# Side-chain variation at the interface of a minibinder and a halobacterial MarR protein

The target, a MarR family protein from Halobacteria, has the sequence: MTEQRESRHDEGATADRATDVLSELGHETDREILMILVAESPLHIMDIARTADRHPITIDQTCARLYEHGQIHPVGRGLYEITDDGKRRIGDDSET

The starting design, a minibinder of 75 residues, has the sequence: SPYNVPVPPDARLEPVPLKDKDGNPVTALFVIAKDRVDIYLIDAKGNPEFIGAITRKRFEKWKKDIIILLQRLLQ

Co-folded model of the target and the binder:
């Protein structure tokens, strides 16, 4: 139980792992959209969905969350560009 | 074609009547080609706005949800 808590297992039990998995899945879709928009901005939701090969409503919902967090912003109806904060998030998530 | 958008010679046009937040008519126009569907919103004056493109396969699978998304974008 207490063996490797101080090293890598201090994050706790099963409930925390379920939360981590859900966070990782959200993080993956966030990262996909941000990477697409770094390469080409601005883009419409439909073009983002096509590039990511994901359902357009999923892309719409994720873009709303990214906008709420200041990582993208709309420049037209369903048309988004990445912000400096979004670029920093991609830089921080990748290896230096 | 009654629409001011590029139409490939083998494409079929499918207009869907929608409304914006003020009740003004807006046409969602699908330009359906063999492998690709281009999507436009056409305002009441006939001005087109290109929304994007999708594969024909994904359009046929997700058409209803795409129309729902377009209606949301108009609100």
């Amino acid at each position: 139980m207490t063996e490797q808590r101080e090293s890598r297992h201090d994050e706790g039990a099963t409930a925390d792992r379920a939360t981590d998995v859900l966070s990782e899945l959200g993080h993956e879709t966030d990262r996909e959209i941000l990477m697409i928009l770094v390469a080409e901005s601005p883009l419409h939701i439909m073009d983002i969905a096509r590039t990511a090969d994901r359902h357009p409503i999923t892309i719409d919902q994720t873009c709303a969350r990214l906008y709420e967090h200041g990582q993208i912003h709309p420049v037209g109806r369903g048309l988004y560009e990445i912000t400096d904060d979004g670029k920093r998030r991609i830089g921080d998530d990748s290896e230096t | 074609s009654p629409y001011n958008v590029p139409v490939p010679p083998d494409a079929r046009l499918e207009p869907v009547p929608l409304k914006d937040k003020d009740g003004n008519p807006v046409t969602a126009l699908f330009v359906i080609a063999k492998d690709r569907v281009d999507i436009y919103l056409i305002d009441a004056k006939g001005n087109p706005e290109f929304i994007g493109a999708i594969t024909r396969k994904r359009f046929e699978k997700w058409k209803k949800d795409i129309i729902i998304l377009l209606q949301r974008l108009l609100q």

The site comprises the target's helical residues Ile45, Met46, Asp47, Arg50, Pro56, Ile57 and Asp60, and its loop residues His44, Asp53, Arg54, His55, Arg77 and Gly78. The binder meets them with its third and fourth strands and its helix. All structures and outcomes here are computational predictions, and none has been measured experimentally. Each mutant is made from, and compared with, the working design, meaning the best variant up to that point.

## The helix and the strands beside it

The mutation p.Leu69Ile alters a binder helix residue that rests against target Ile45 and Asp60. Predicted affinity falls, and leucine stays. Isoleucine touches target Met46, Pro56, Ile57 and Asp60, while binder Leu41 loses target Arg77. Branching near the backbone may shift how the helix sits, so that touching more residues does not mean a better fit.

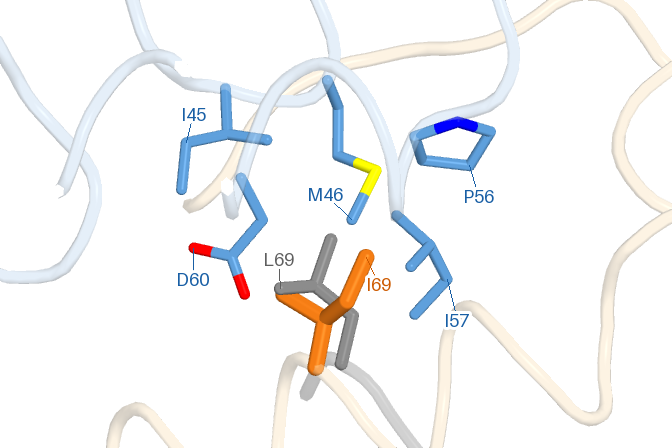
Close-up of p.Leu69Ile, with the old side chain gray, the new one orange, and target Ile45, Met46, Pro56, Ile57 and Asp60 blue. Here and below, any dashes link polar atoms that lie close in one sampled model; the discussion ignores those that don't recur across predictions.

The next mutant pairs p.Glu49Ala, which removes a fourth-strand salt bridge to target Arg77, with p.Leu73Met, at a helix position lying against target Arg77 and Gly78. The predicted loss is large. The binder can no longer be placed reliably, and either the missing charge or the more flexible side chain could be responsible.

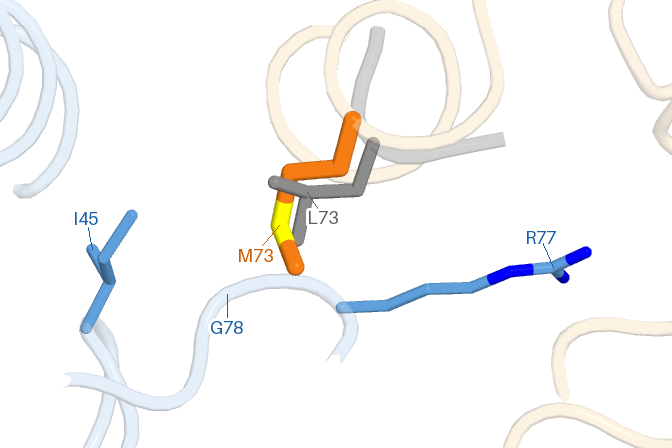
The p.Leu73Met mutation beside target Ile45, Arg77 and Gly78.

Together, p.Leu41Phe and p.Leu69Gln replace a third-strand leucine touching target Arg77 and the helix leucine touching target Ile45 and Asp60. The modelled interface deteriorates severely, leaving no trustworthy arrangement. A polar amide may be costly where leucine was packed, although the bulkier ring at position 41 could also contribute.

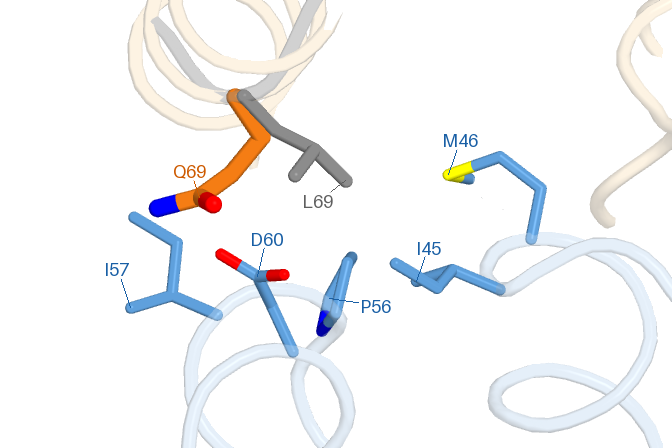
The p.Leu69Gln mutation, laid onto the earlier design's pose, with target Ile45, Met46, Pro56, Ile57 and Asp60.

The pair p.Leu41Gln and p.Ile54Val changes the same third-strand contact with target Arg77 and shortens a fourth-strand residue resting on target Met46. Predicted affinity rises, and this mutant becomes the working design. Gln41 has no persistent partner, and Val54 only grazes target Arg50. Binder Leu69 moves from target Ile45 to Pro56, binder Leu73 exchanges target Arg77 for Ile45, and binder Glu49 loses its salt bridge. The helix may settle more comfortably, but the contacts do not clearly explain the gain, and neither mutation can be credited alone.

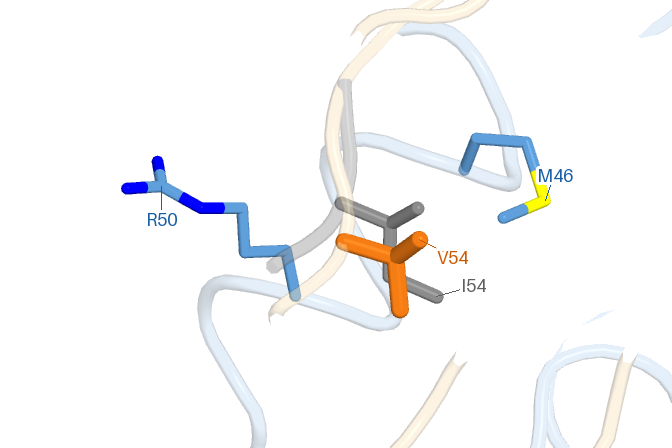
The p.Ile54Val mutation with target Met46 and Arg50.

Both p.Ile39Val, in the third strand, and p.Ile66Met, in the helix, affect isoleucines that lie against target Met46. The combination is predicted to be very harmful, and the binder's position becomes uncertain. Shortening one side chain while lengthening the other plausibly distorts the hydrophobic recess that receives the target methionine.

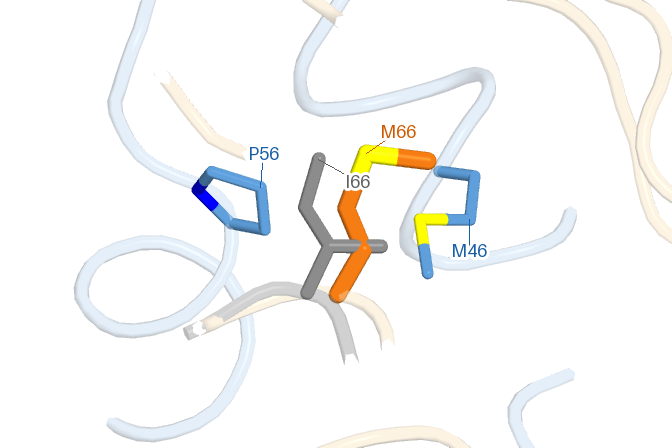
The p.Ile66Met mutation near target Met46 and Pro56.

## An outlying loop and the fourth strand

With p.Asp10Gly, the change falls on a binder loop residue that has no lasting contact with the target. It is predicted to be harmless but brings no gain, and is not carried forward. Glycine makes no lasting contact either, as expected so far from the site.

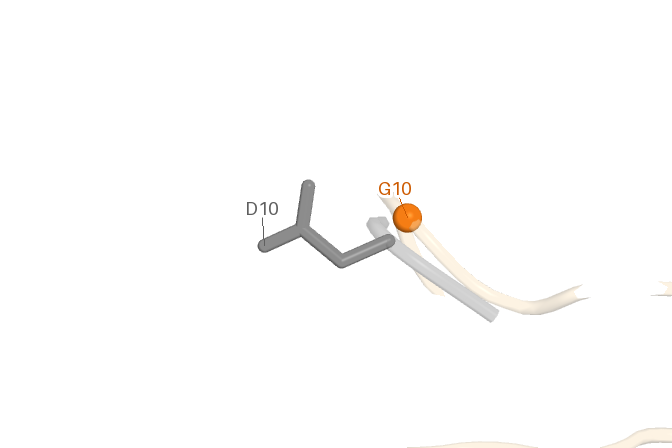
The p.Asp10Gly mutation, with no target residue close enough to be drawn.

In the fourth strand, p.Ile51Met replaces a side chain that, in the working design, touches target His44 and Met46. The modelled interface improves, and the mutation is kept. Methionine reaches target Arg77, and binder Glu49 regains its salt bridge to that residue. Backbone hydrogen bonds form from binder Phe50 to target His44 and from binder Ala53 to target Arg50, while binder Leu73 leaves target Ile45. Removing a β-branched side chain may let the strand lie better against the target.

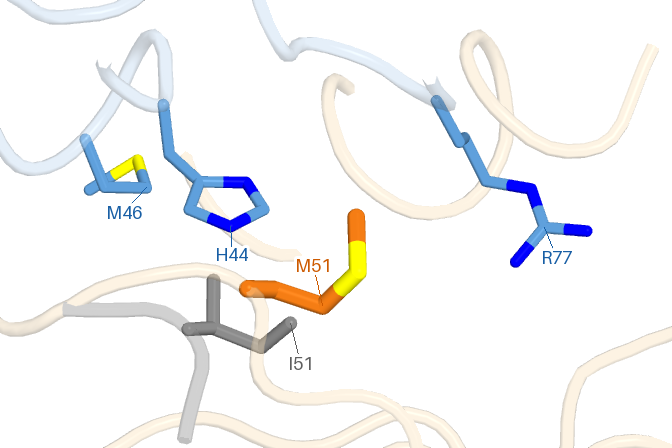
The p.Ile51Met mutation among target His44, Met46 and Arg77.

A further mutant combines p.Met51Ala, which trims away that methionine's contact with target Arg77, and p.Ala53Ser, at a residue held by backbone hydrogen bonds to target Asp47 and Arg50. It is predicted to bind more tightly and becomes the working design. Ala51 nestles against target His44 and makes a backbone hydrogen bond to it, as binder Phe50 loses its own. Ser53 keeps the backbone bonds and adds a side-chain hydrogen bond to target Arg50. Small residues seem to suit this close approach, though this mutant does not separate their contributions.

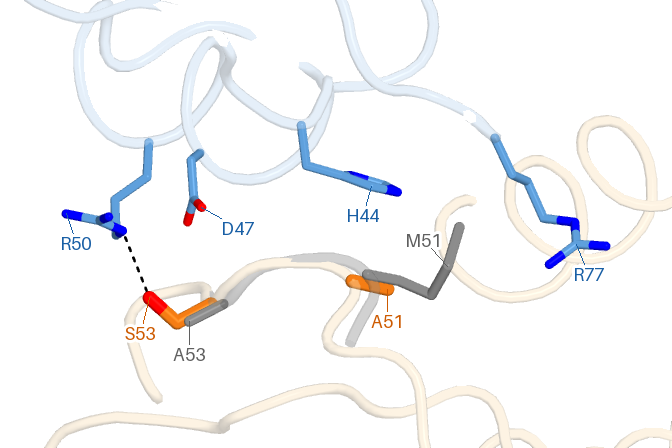
The p.Ala53Ser and p.Met51Ala mutations with target His44, Asp47, Arg50 and Arg77.

## The target surface from Arg50 to Asp60

In the binder helix, p.Trp62Asn removes an indole that spreads across target Arg54, His55 and Pro56. Predicted affinity falls steeply, and no dependable complex emerges. Because the mutation is made alone, the loss belongs to this position. Asparagine probably cannot replace the broad, flat surface that tryptophan offers to histidine and proline rings.

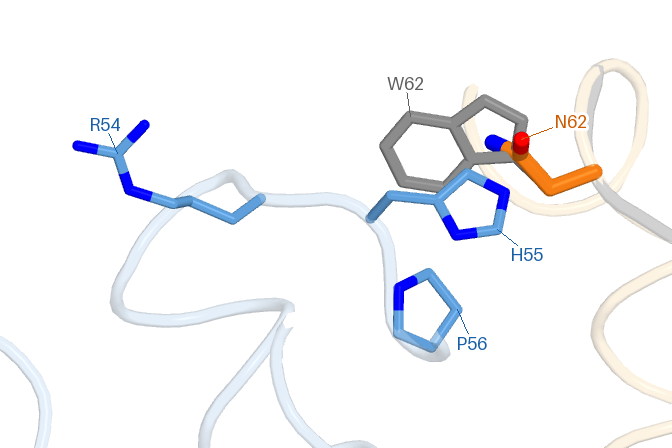
The p.Trp62Asn mutation, laid onto the earlier design's pose, with target Arg54, His55 and Pro56.

The mutations p.Ser53Phe and p.Arg72Lys change the serine bonded to target Asp47 and Arg50 and the helix arginine that forms a salt bridge with target Asp60. The mutant is predicted to bind much more weakly. Lysine preserves the salt bridge and phenylalanine the backbone bonds, but the ring leans on target Arg50 in place of the hydroxyl's hydrogen bond. Binder Val54 also loses a contact with target Met46 that it has in the working design. Crowding of the strand is one possible cause, though these modest changes do not fully explain so large a loss.

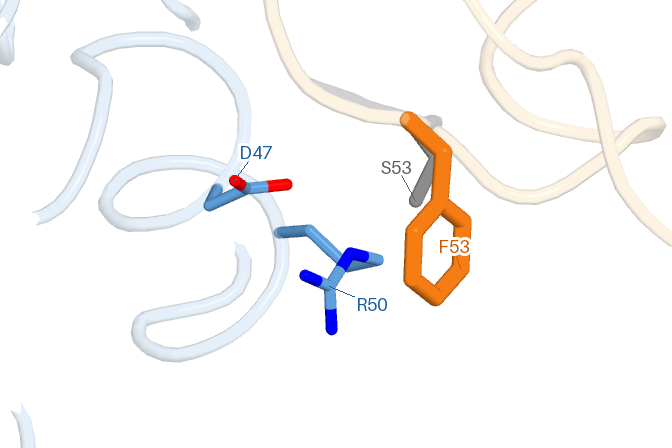
The p.Ser53Phe mutation beside target Asp47 and Arg50.

The reversion p.Ser53Ala removes only the hydroxyl that bonds to target Arg50. Predicted affinity is essentially unchanged, and the working design retains serine. Alanine keeps the backbone bonds to target Asp47 and Arg50. The hydroxyl thus appears dispensable, which suggests that the earlier paired gain comes mainly from p.Met51Ala.

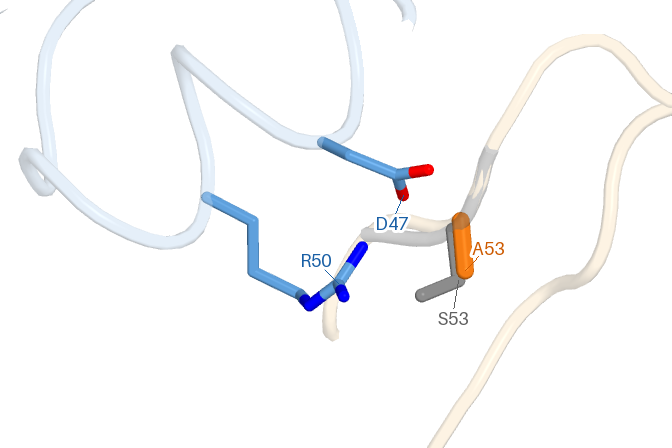
The p.Ser53Ala mutation beside target Asp47 and Arg50.

Carboxylates enter with p.Ser53Glu, facing target Asp47 and Arg50, and p.Ile66Asp, at a helix contact with target Met46. The result is a large predicted loss, with no well-defined binding mode. Burying aspartate against methionine is likely to be costly, and glutamate may be repelled by target Asp47 despite the nearby arginine.

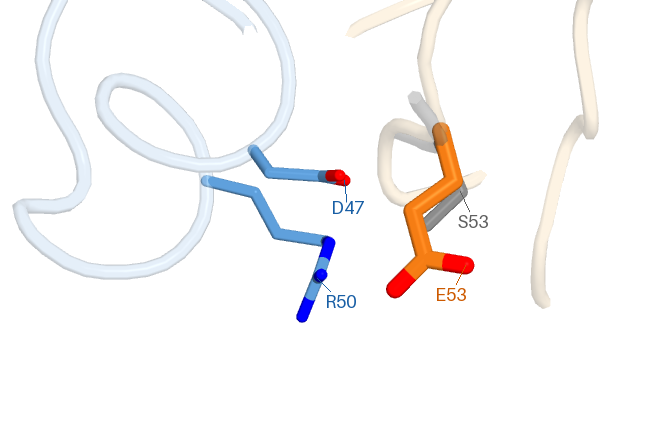
The p.Ser53Glu mutation, laid onto the earlier design's pose, with target Asp47 and Arg50.

## Around target Met46 and Arg77

The pair p.Ile39Val and p.Glu49Asp shortens the binder residues that respectively touch target Met46 and form a salt bridge with target Arg77. It is predicted to be harmless, and the working design stands. Neither new residue holds a steady contact, so both interactions seem expendable here. This points toward p.Ile66Met as the cause of the earlier loss involving p.Ile39Val, although the background sequence differs.

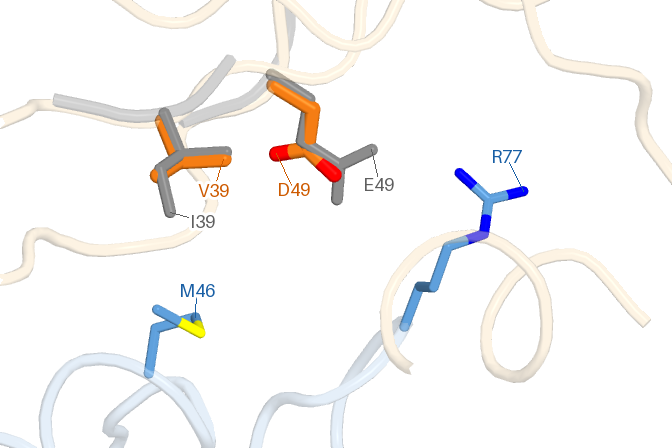
The p.Glu49Asp and p.Ile39Val mutations with target Met46 and Arg77.

In the helix, p.Leu69Gly removes a side chain lying on target Pro56 and Asp60, and p.Leu73Ser replaces one lying on target Arg77 and Gly78. The modelled interface deteriorates sharply, and the binder's placement is unreliable. The pair gives up much nonpolar surface, and glycine may also destabilize the helix.

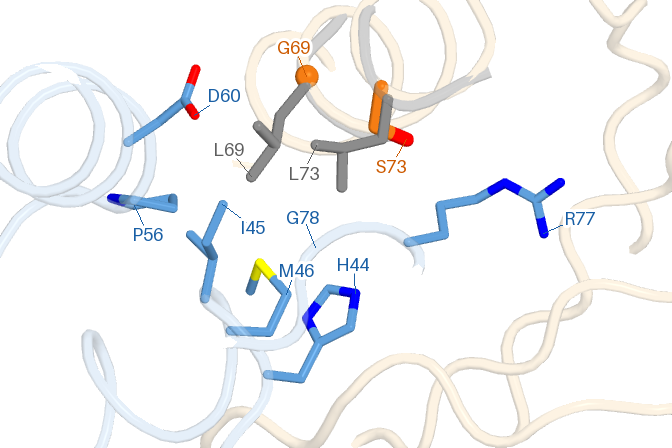
The p.Leu69Gly and p.Leu73Ser mutations, laid onto the earlier design's pose, with target His44, Ile45, Met46, Pro56, Asp60, Arg77 and Gly78.

Another mutant joins p.Gly52Asn, at a strand glycine that only brushes target His44, Met46 and Asp47, to p.Leu73Asp, at the leucine against target Arg77 and Gly78. Predicted affinity falls greatly, and new contacts cannot be assigned. Asparagine may lack room where glycine fits, and aspartate may be a poor substitute for nonpolar packing even beside an arginine.

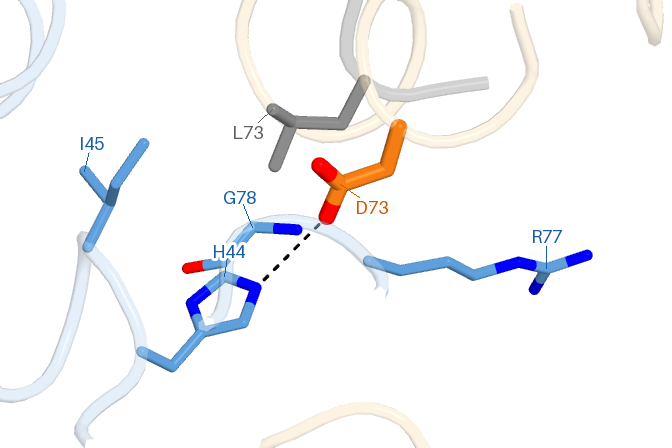
The p.Leu73Asp mutation near target His44, Ile45, Arg77 and Gly78.

Aromatic rings are introduced by p.Ile39Trp, at the strand contact with target Met46, and p.Leu74Tyr, at a helix contact with target Arg77. Together they are predicted to be strongly harmful. No convincing docked arrangement remains, perhaps because one or both rings exceed the space available.

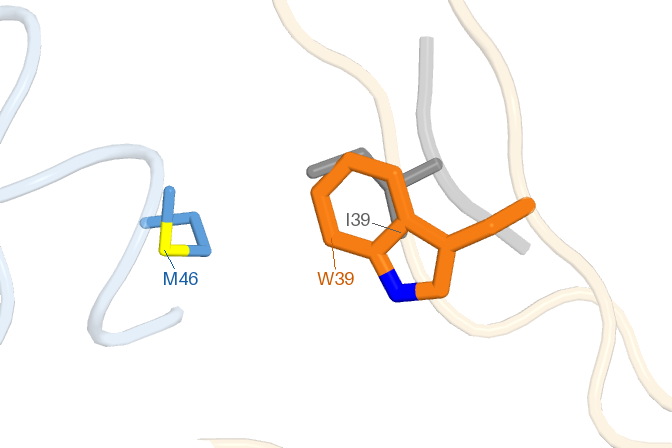
The p.Ile39Trp mutation next to target Met46.

## Charged and aromatic positions of the helix

The mutation p.Arg58Asn removes a salt bridge to target Asp53, while the accompanying p.Trp62Ser removes the ring covering target Arg54, His55 and Pro56. This mutant is predicted to bind far more weakly, and its orientation is unresolved. Losing tryptophan could suffice, given the result for p.Trp62Asn, so the value of the salt bridge remains unknown.

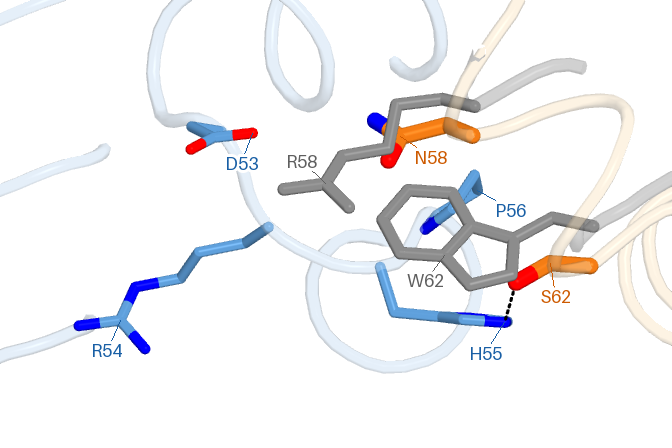
The p.Trp62Ser and p.Arg58Asn mutations with target Asp53, Arg54, His55 and Pro56.

In p.Gln41Glu with p.Trp62Thr, a binder glutamine that skims target Arg77 becomes acidic, and the indole over target Arg54, His55 and Pro56 gives way to a small branched group. A large predicted loss follows, without a reliable model of the complex. Any attraction between glutamate and the target arginine apparently fails to offset the missing ring.

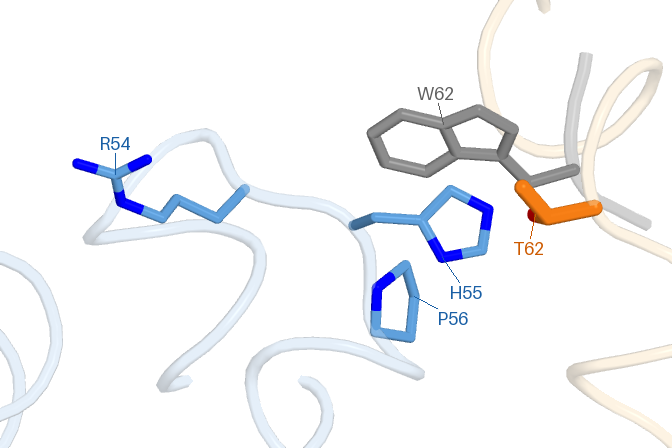
The p.Trp62Thr mutation facing target Arg54, His55 and Pro56.

The single mutation p.Arg72Pro replaces the binder arginine paired with target Asp60. Predicted affinity falls steeply, and the binder has no clear position. Proline removes the charge and also lacks the amide hydrogen needed for helical hydrogen bonding, so disruption of the helix may matter as much as the lost salt bridge.

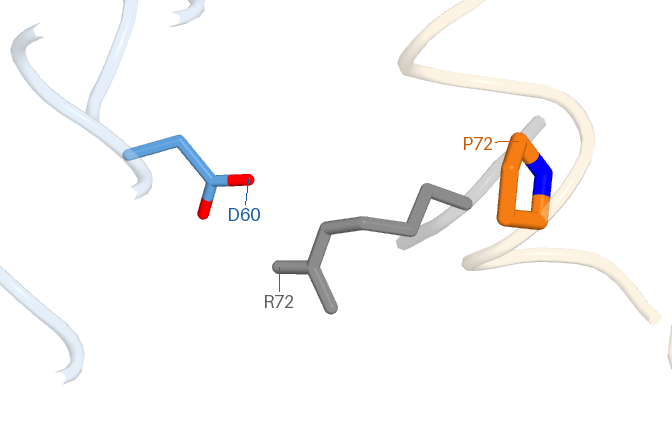
The p.Arg72Pro mutation, laid onto the earlier design's pose, with target Asp60.

## The interface as a whole

The best design of the series carries p.Leu41Gln, p.Ile51Ala, p.Ala53Ser and p.Ile54Val. Its interface is modelled with confidence, and it is predicted to bind far more tightly than the starting design.

Its sequence is: SPYNVPVPPDARLEPVPLKDKDGNPVTALFVIAKDRVDIYQIDAKGNPEFAGSVTRKRFEKWKKDIIILLQRLLQ

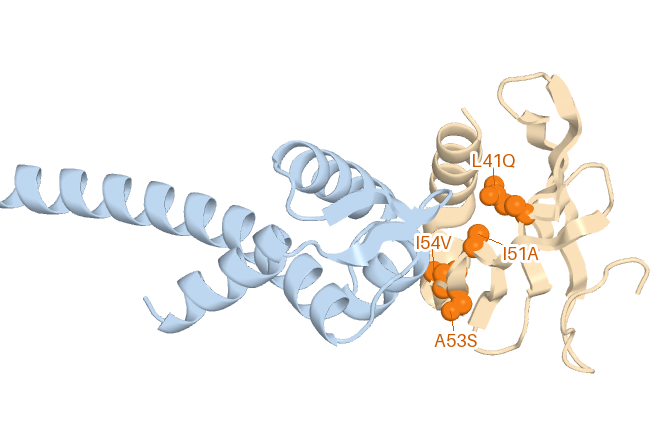
The whole final complex, with the target pale blue, the binder pale orange, and side chains that differ from the start as orange spheres.

The predictions favor a fourth strand that approaches target His44, Asp47 and Arg50 through backbone hydrogen bonds and carries small side chains: alanine at binder position 51, the existing glycine at 52, and serine or alanine at 53. Target Met46 is best met by aliphatic residues, here binder Ile39, Val54 and Ile66, with valine tolerated at 39 in one background. The salt bridge from binder Glu49 to target Arg77 appears optional, and position 41 need not be hydrophobic.

On the binder helix, the clearest preferences are for Trp62 over target Arg54, His55 and Pro56, and for leucine rather than isoleucine at 69. The favored designs also keep binder Leu73 and Leu74 against target Arg77, and binder Arg58 and Arg72 opposite target Asp53 and Asp60, although that evidence comes mostly from paired mutations. Binder Asp65 hydrogen-bonds to target His55 but is never varied. The predictions argue against small polar residues at 62 and proline at 72 and, less certainly, against bulky rings at 39, 53 or 74, methionine at 66, and polar or charged replacements at 66, 69 or 73.